A minibinder against a bacterial thiol-disulfide isomerase or thioredoxin

A protein surface that mixes hydrocarbon with charge poses a problem of solvation. A partner can profit from covering the nonpolar groups, but it must compensate any polar group that it strips of water. The site considered here, on a bacterial protein classed as a thiol-disulfide isomerase or thioredoxin, was of this kind: largely helical, with leucines, valines and prolines lying among arginines, aspartates and amides. The binder, a protein of 70 residues, met it mainly through its second and third helices.

Target sequence: MIKHWLIAASAAMFCAAPASARLPKVGEVAPDFTFTLMDGSKVSRDDLKGQVVLLNFWATWCVPCRAELPLIDRYYDIQKKHGFRAFAVTTEDSLPLYRMKPLFAAMAIPAVKRSKGPYSEVSAVPMNYVIDRAGRIRYATAGAFDLDTLNKIIVPLLQEPAPAG

Starting binder sequence: QSEYDGLSDVQKDQYDDYRRLRAFHEKLLRIFYAADGLAEALGESEEVSFDLFVNIFIAVKKLLEKKEAQ

In silico complex, binder last:
Amino acid sequence: MIKHWLIAASAAMFCAAPASARLPKVGEVAPDFTFTLMDGSKVSRDDLKGQVVLLNFWATWCVPCRAELPLIDRYYDIQKKHGFRAFAVTTEDSLPLYRMKPLFAAMAIPAVKRSKGPYSEVSAVPMNYVIDRAGRIRYATAGAFDLDTLNKIIVPLLQEPAPAG
Amino acid sequence: QSEYDGLSDVQKDQYDDYRRLRAFHEKLLRIFYAADGLAEALGESEEVSFDLFVNIFIAVKKLLEKKEAQ
Repeated sequence: MIKHWLIAASAAMFCAAPASARLPKVGEVAPDFTFTLMDGSKVSRDDLKGQVVLLNFWATWCVPCRAELPLIDRYYDIQKKHGFRAFAVTTEDSLPLYRMKPLFAAMAIPAVKRSKGPYSEVSAVPMNYVIDRAGRIRYATAGAFDLDTLNKIIVPLLQEPAPAG
Repeated sequence: QSEYDGLSDVQKDQYDDYRRLRAFHEKLLRIFYAADGLAEALGESEEVSFDLFVNIFIAVKKLLEKKEAQ
């Protein structure tokens, strides 16, 4: 009769100091985020898998931000049938929410009331991120979009297939 | 055109709307910068400048809705 040796090696090595939040970069899987929209509903990165997503960070005092917002809003109206989504995230140094409500009611794209994730570290506006259907960042640049840049970035991504399954 | 026929539905939607969307955006840019310049010249606050932007945005959206209903 051979006795079995039971060696209980508990090595729960918790070496994960959370990395400090830093701005996402092109080529990375988009870090988790959760947006609370103006209607109180929540949207996460995982909810958007299979779609092409534009995250627009803007401020009420930012003239180039204001100039690009109508373009992005119209672009969404045209391209949403192909799986294009867009979200407008207002920075904390903006005017109070009640001043923005008439704008938000007129926009086709959802306005984000509250955000969680590393994107809160945005220091330059306008800042735009584009996430492809697989959840990877394909664009991460400060500066206002023009139509040519929108088409150059978004159209090819809309033509890519959604991930299987 | 043969180039058009090879485009995806996404590209065709963009190609068909390209000139209108570009002209729309260029006109809006001129209007918004003129409104911001007027507010600055009159010494108005950022709040007034933002309110002007919002009012123009709403008006443009209403005009676009009327054109699309034609």

All structures and effects on binding described here were predicted by computer, and none was measured. Each mutant was made from, and compared with, the best design up to that point, called the baseline.

1. E68D shortened a glutamate in the binder's third helix that formed a salt bridge with target R74. In this mutant, predicted binding to the target was preserved, and the baseline stayed as it was. The aspartate still reached R74, while binder F53 picked up a contact with target L69. The ion pair apparently tolerated either length of acidic side chain.

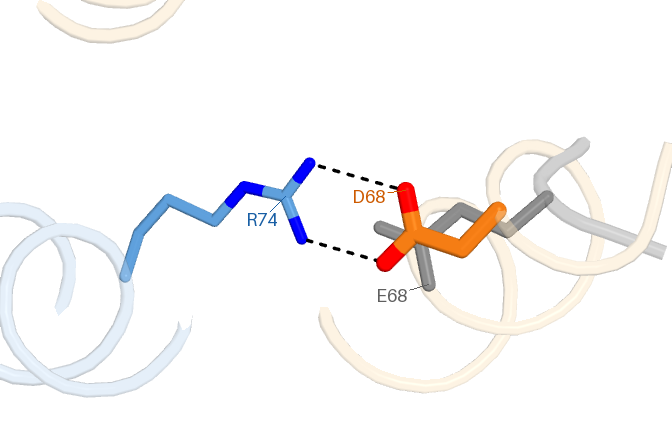
The E68D mutation beside target R74, with the old side chain in gray, the new one in orange and the target in blue. In every panel, a dashed line is a polar contact in that particular model; a bond that most other predictions lack is treated as absent in the text.

2. Q11E put a charge on a second-helix residue that lay against target Q159 and hydrogen bonded to it. When introduced into this binder, it had essentially no effect on predicted binding and was not kept. Glutamate maintained both interactions, probably because a carboxylate can accept a hydrogen bond from the target's amide much as glutamine can.

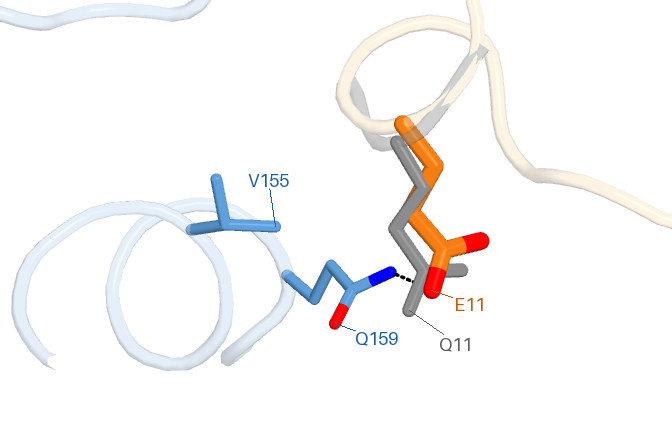
Binder mutation Q11E with target V155 and Q159.

3. D17M replaced a second-helix aspartate that touched target I78 with a longer, nonpolar side chain. For this binder, the mutation was predicted to be binding-neutral, and the aspartate stayed. Methionine reached target Y75 as well as I78, but binder Q11 lost its hydrogen bond to target Q159. The gain and the loss may have offset each other.

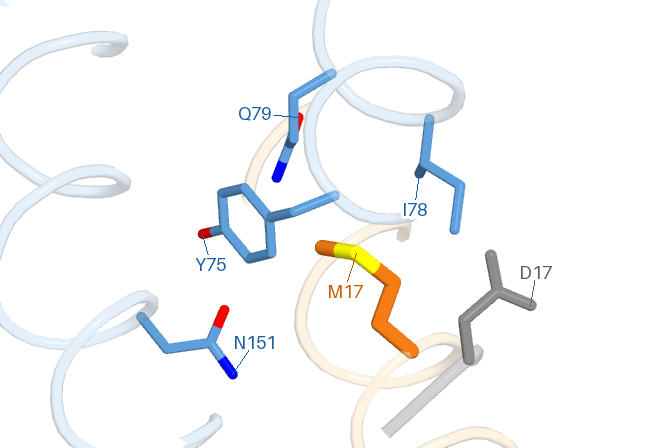
Binder mutation D17M with target Y75, I78, Q79 and N151.

4. L64F enlarged a third-helix leucine that had no persistent contact with the target. Predicted affinity following this mutation turned out higher, and the mutant became the baseline. The phenylalanine made no lasting contact either, but other binder residues changed partners. F24 gained target P70, while F32 left P70 for target V63 and R66. Binder S49 lost its hydrogen bond to R66, and binder I58 parted from target P102. An indirect effect on how the helices sat against the target was plausible, although the contacts did not establish a cause.

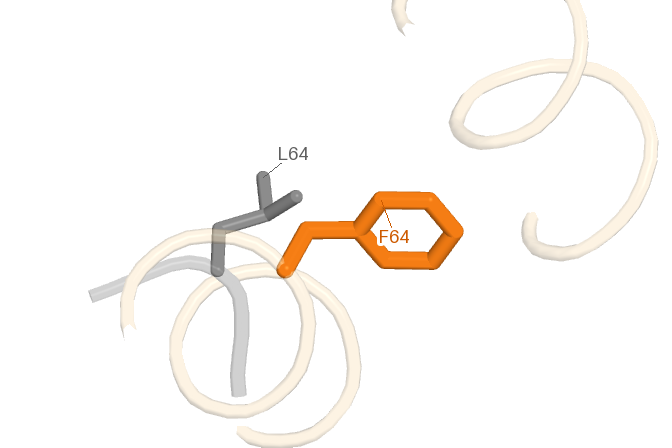
Binder mutation L64F, with no target residue near enough to be drawn.

5. Y18N removed a second-helix ring that rested on target L147 and hydrogen bonded to target D148. The mutant's computed binding was about that of the baseline, which was retained. Asparagine formed a hydrogen bond with target N151 instead, and binder R22 came against L147, although binder S8 lost its bond to target Q159. The new interactions seem to have made up for the missing ring.

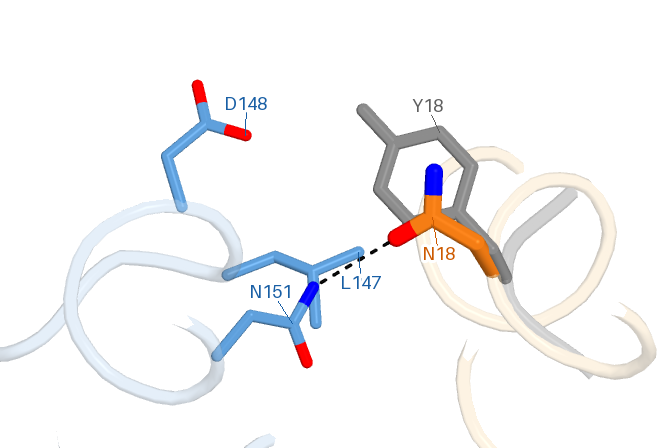
Binder mutation Y18N with target L147, D148 and N151.

6. V54K placed a lysine in the third helix, where valine had lain against target P102 and L103. When introduced into the baseline, it impaired predicted binding and was discarded. Lysine touched the same residues, and binder E47 gained a salt bridge with target R99, but binder F24 lost target P70 and R74, and binder F32 moved from target V63 to P70. Proline and leucine side chains offer nothing to an ammonium group, so a compact hydrocarbon was probably the better match for this patch.

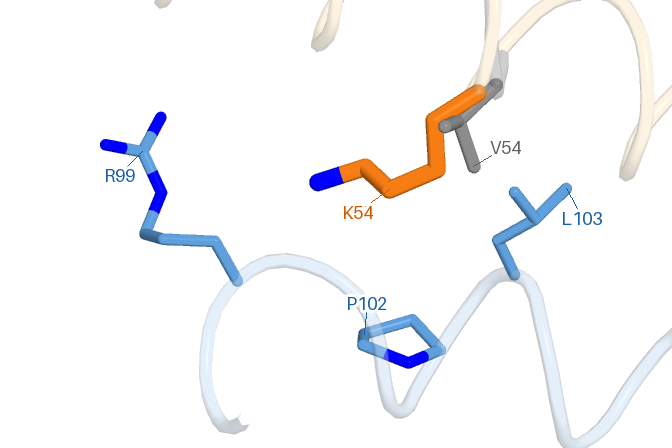
Binder mutation V54K with target R99, P102 and L103.

7. F50A cut back to a methyl group a third-helix phenylalanine that sat among target W58, T60, L95, M100 and L103. For this binder, the mutation was predicted to hinder binding severely, and it was not kept. Alanine reached only T60 and L95. Among other adjustments, nearby binder F53 gained W58 but gave up L103. The ring had probably filled a largely hydrophobic pocket that neither alanine nor its neighbours could fill in its absence.

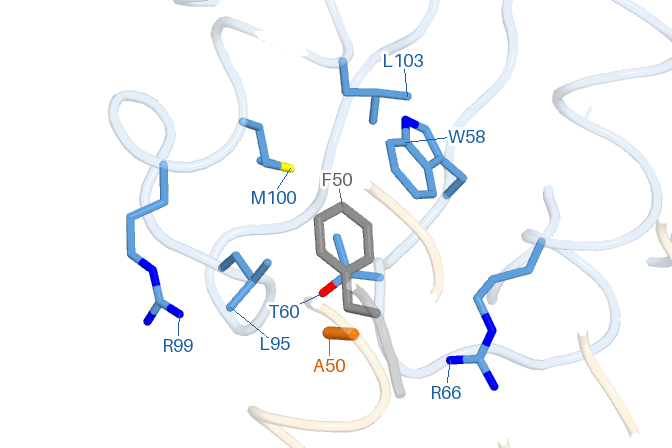
Binder mutation F50A with target W58, T60, R66, L95, R99, M100 and L103.

8. V10Y introduced a phenol early in the second helix, where valine contacted target H82, V155 and L158. Computed affinity turned out essentially unchanged, and valine remained. Tyrosine kept H82 and V155, exchanged L158 for target Q159, and hydrogen bonded to the backbone of V155. Binder Q14 and D17 gained polar interactions with target Q79 and K81, respectively, while binder S8, Q11 and Q14 each gave up a contact. The larger residue appeared to redistribute interactions without a net benefit.

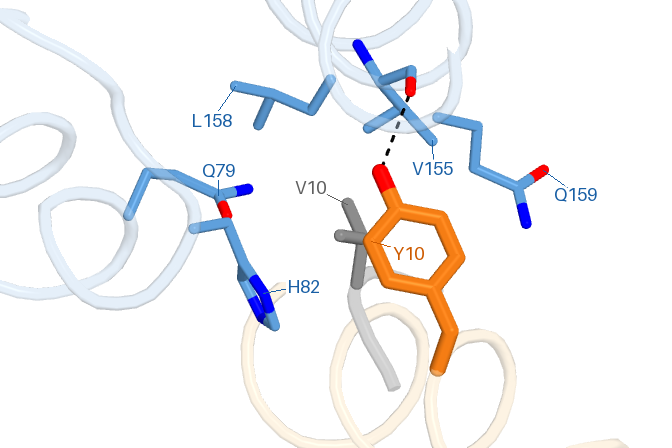
Binder mutation V10Y with target Q79, H82, V155, L158 and Q159.

9. F50T substituted a small, branched, hydroxyl-bearing residue for the ring that lay among target W58, T60, L95, M100 and L103. In this mutant, predicted binding was diminished, so phenylalanine stayed. Like alanine, threonine touched only T60 and L95. Binder E46 gained a hydrogen bond to the backbone of target W61, while binder H25 lost one to the backbone of target A67. The penalty was milder than with alanine, but both results suggested that this position needed enough nonpolar bulk to reach W58, M100 and L103.

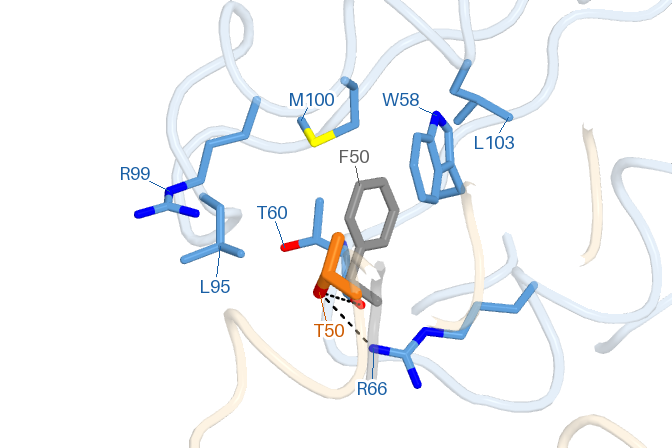
Binder mutation F50T with target W58, T60, R66, L95, R99, M100 and L103.

10. D17N converted the aspartate lying against target I78 into an amide of nearly the same shape. When introduced into this binder, it improved predicted binding and joined L64F in the baseline. Asparagine still touched only I78, and contacts were lost between binder S8 and target Q159 and between binder L21 and target L71, so the contacts did not explain the gain. A neutral group may be cheaper to desolvate beside isoleucine. Yet methionine had also removed the charge, on an earlier baseline and without benefit, so size or polarity may have mattered too.

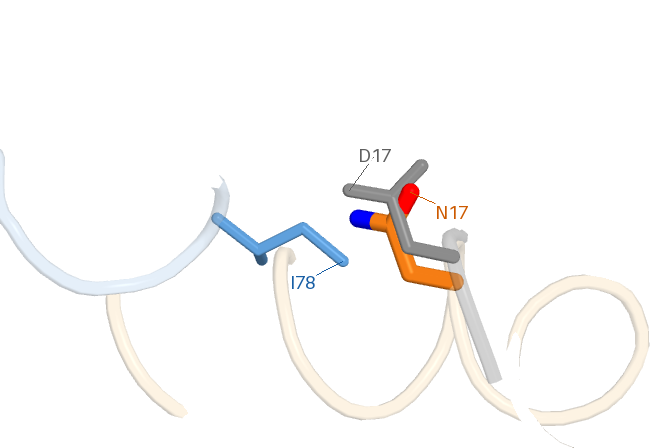
Binder mutation D17N with target I78.

11. L28F exchanged a second-helix leucine that touched target P70 for an aromatic residue. For this binder, the mutation was predicted to help binding, and it was carried forward with L64F and D17N. The ring spanned target A67 as well as P70. Elsewhere, binder S8 regained its hydrogen bond to target Q159, the backbone of binder S49 bonded to target R66, and binder F53 reached target L69, while binder Y33 and F57 let go of target V63 and A106, respectively. Alanine and proline present a low, nonpolar surface, which a broad ring probably covered more fully than leucine did.

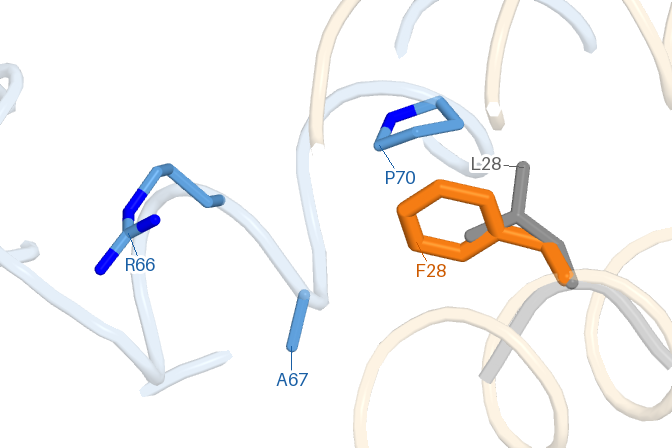
Binder mutation L28F with target R66, A67 and P70.

12. Q11E was tried again on the new baseline, in which the glutamine touched target Q159 without a hydrogen bond. Predicted affinity once more turned out unchanged, and the mutation was left out. Glutamate kept the contact and added a hydrogen bond to Q159. Such a bond may do little more than replace those that both groups would otherwise make with water.

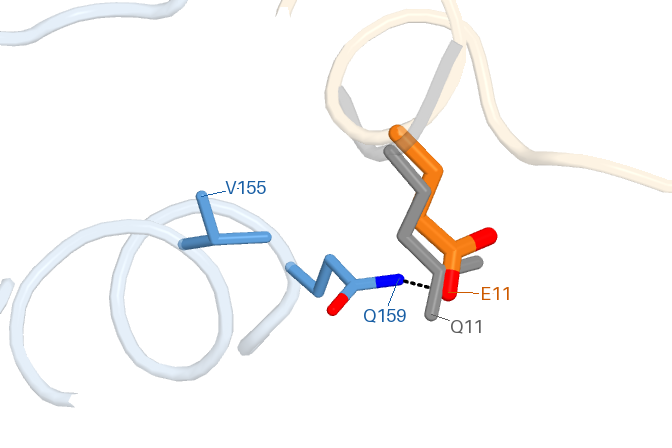
Binder mutation Q11E beside target V155 and Q159.

13. E46Q neutralized a third-helix glutamate that leaned on W61, in a loop of the target. The mutant preserved the modelled binding but did not displace the baseline. Glutamine lay against the same tryptophan, and no other contact changed. This interaction presumably depended on the similar shape of the two side chains more than on charge.

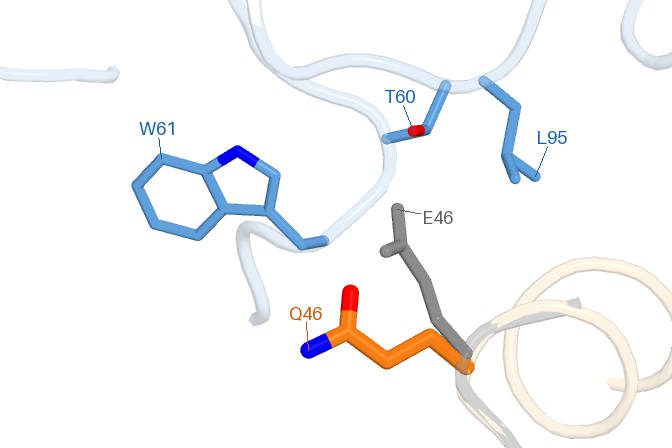
Binder mutation E46Q with target T60, W61 and L95.

14. Y18D put a short acid in place of the tyrosine that contacted target L147 and hydrogen bonded to target D148. When introduced into the baseline, it had no appreciable effect on computed binding and was not adopted. As with asparagine, the new residue bonded to target N151 while binder R22 settled against L147. The recurrence suggested that this region had two roughly equivalent arrangements, only one of which needed a ring.

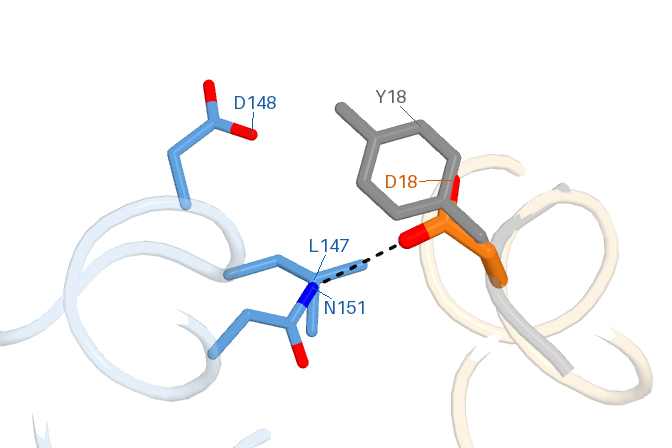
Binder mutation Y18D with target L147, D148 and N151.

15. F57Y added a hydroxyl to a third-helix ring that touched target P70, D73, L103 and M107. For this binder, the change was binding-neutral in the prediction, and phenylalanine was retained. Tyrosine stayed against P70 and D73 and formed a hydrogen bond with the latter, but lost L103 and M107. A polar interaction had apparently been bought with nonpolar contact of similar worth.

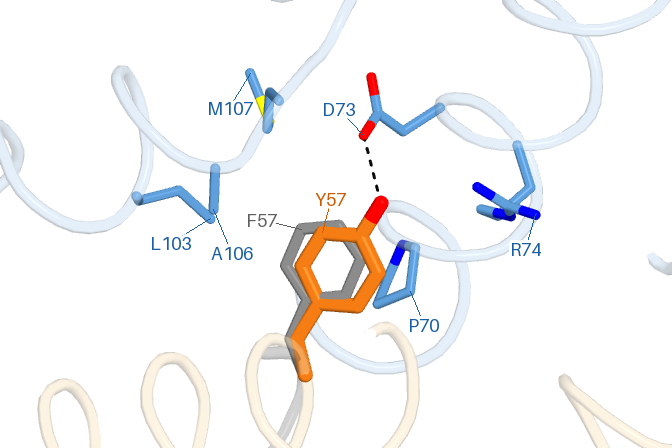
Binder mutation F57Y with target P70, D73, R74, L103, A106 and M107.

16. Q11Y placed an aromatic side chain where glutamine had touched target Q159. Expected affinity following the mutation turned out about the same, and the baseline stood. Tyrosine contacted target V155 in addition to Q159. Together with the glutamate results, this suggested that the position, near one end of the interface, was indifferent to modest gains in contact.

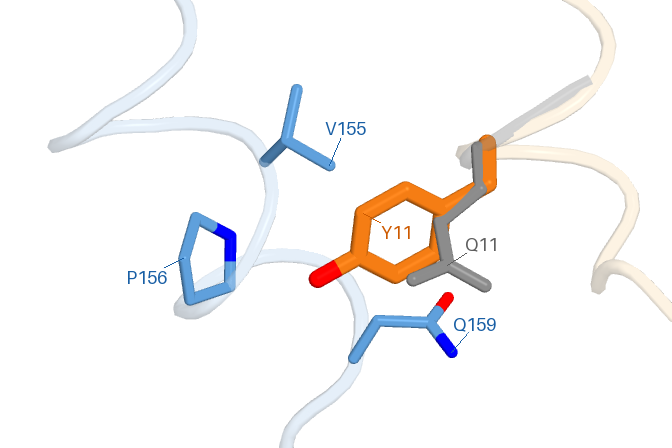
Binder mutation Q11Y with target V155, P156 and Q159.

17. F24Y added a hydroxyl to the second-helix ring lying against target P70 and R74. In this mutant, predicted binding was preserved, and the baseline was left alone. Tyrosine held both contacts, and binder F57 regained target A106. The ring common to both residues probably did the work, since the hydroxyl found no hydrogen-bonding partner on the target.

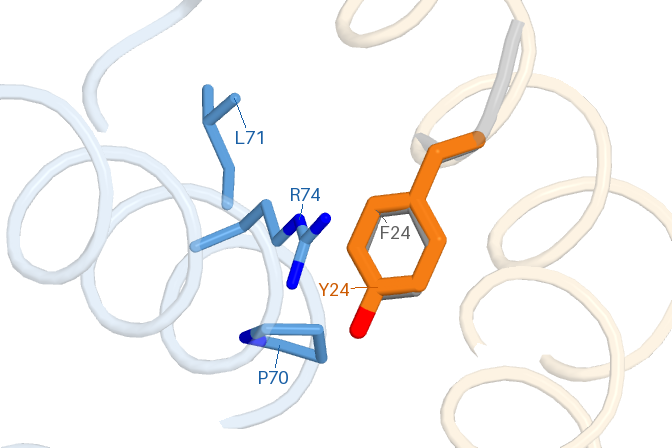
Binder mutation F24Y with target P70, L71 and R74.

18. Q14S shortened a second-helix glutamine that lay along target N151 and V155. When introduced into this binder, it left computed binding much as it was and was not taken up. Serine lost V155 but hydrogen bonded to N151, and binder Y18 made further contact with target D148. These small changes appeared to balance.

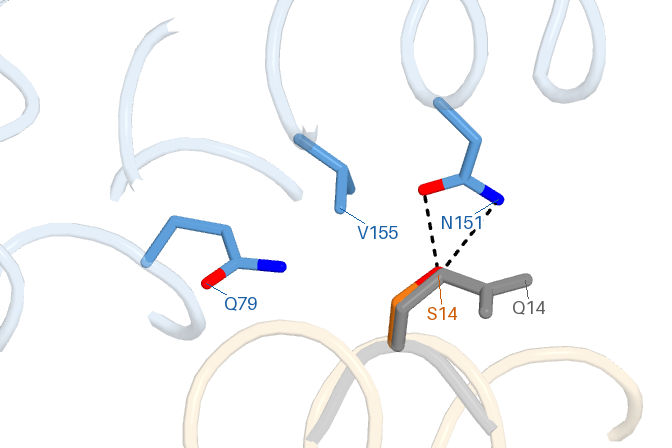
Binder mutation Q14S with target Q79, N151 and V155.

19. F28V replaced the ring spanning target A67 and P70 with a small, branched hydrocarbon. For this binder, the mutation was predicted to hinder binding, and phenylalanine stayed. Valine, like the original leucine, reached only P70. Binder H25 and L29 also lost their interactions with A67, while binder F32 shifted from target V63 to P70 and binder Y33 and D36 met V63. The three residues compared at this position were consistent with a benefit from covering A67 and P70 together.

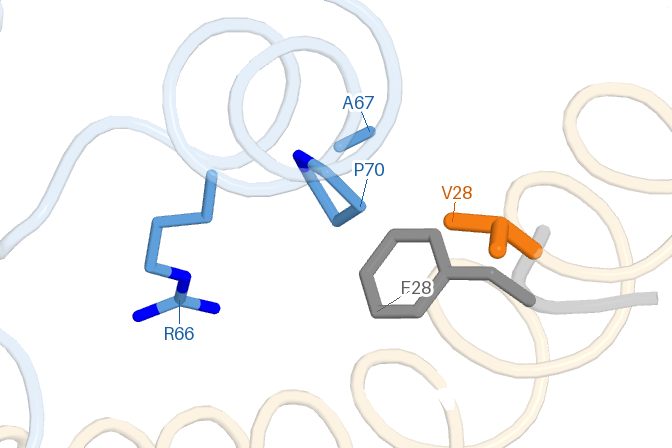
Binder mutation F28V with target R66, A67 and P70.

The best design of the series was mutant 11, which carried L64F, D17N and L28F. Its predicted binding was far better than that of the starting binder, and its interface was modelled with confidence.

Final binder sequence: QSEYDGLSDVQKDQYDNYRRLRAFHEKFLRIFYAADGLAEALGESEEVSFDLFVNIFIAVKKLFEKKEAQ

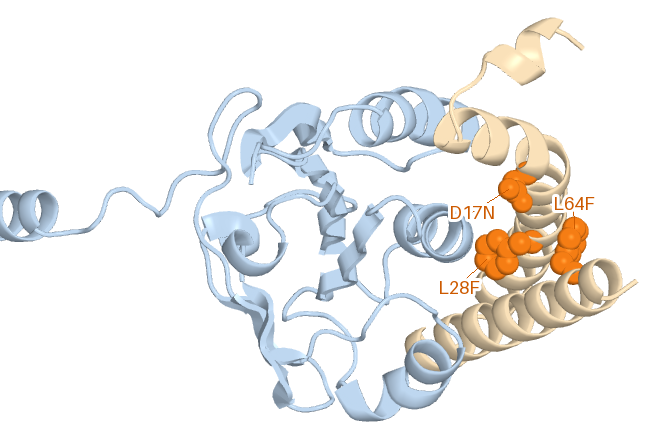
The whole final complex, with the target in pale blue, the binder in pale orange and the side chains that differ from the start as orange spheres.

Against this target, the predictions chiefly favored nonpolar side chains sized to the surface beneath them. They favored a large ring at binder position 50, reaching target W58, M100 and L103, and another at binder position 28, covering target A67 and P70. At binder position 54, against target P102 and L103, compact valine was preferred to lysine. Binder positions 24 and 57 also met target P70 and accepted either phenylalanine or tyrosine. Asparagine at binder position 17 and phenylalanine at 64 were favored as well, for reasons that the contacts left unclear.

Salt bridges accompanied this nonpolar contact in the final model, joining binder D13, D36, D51 and E68 to target K81, R66, R99 and R74, respectively, although no mutant removed any of these charges to test its worth. Binder positions 10, 11, 14, 18 and 46 tolerated every substitution tried, and new hydrogen bonds in that group brought no predicted gain. What the predictions disfavored was shrinking the rings at binder positions 28 and 50, or setting a long, charged side chain at position 54 against the target's hydrocarbon.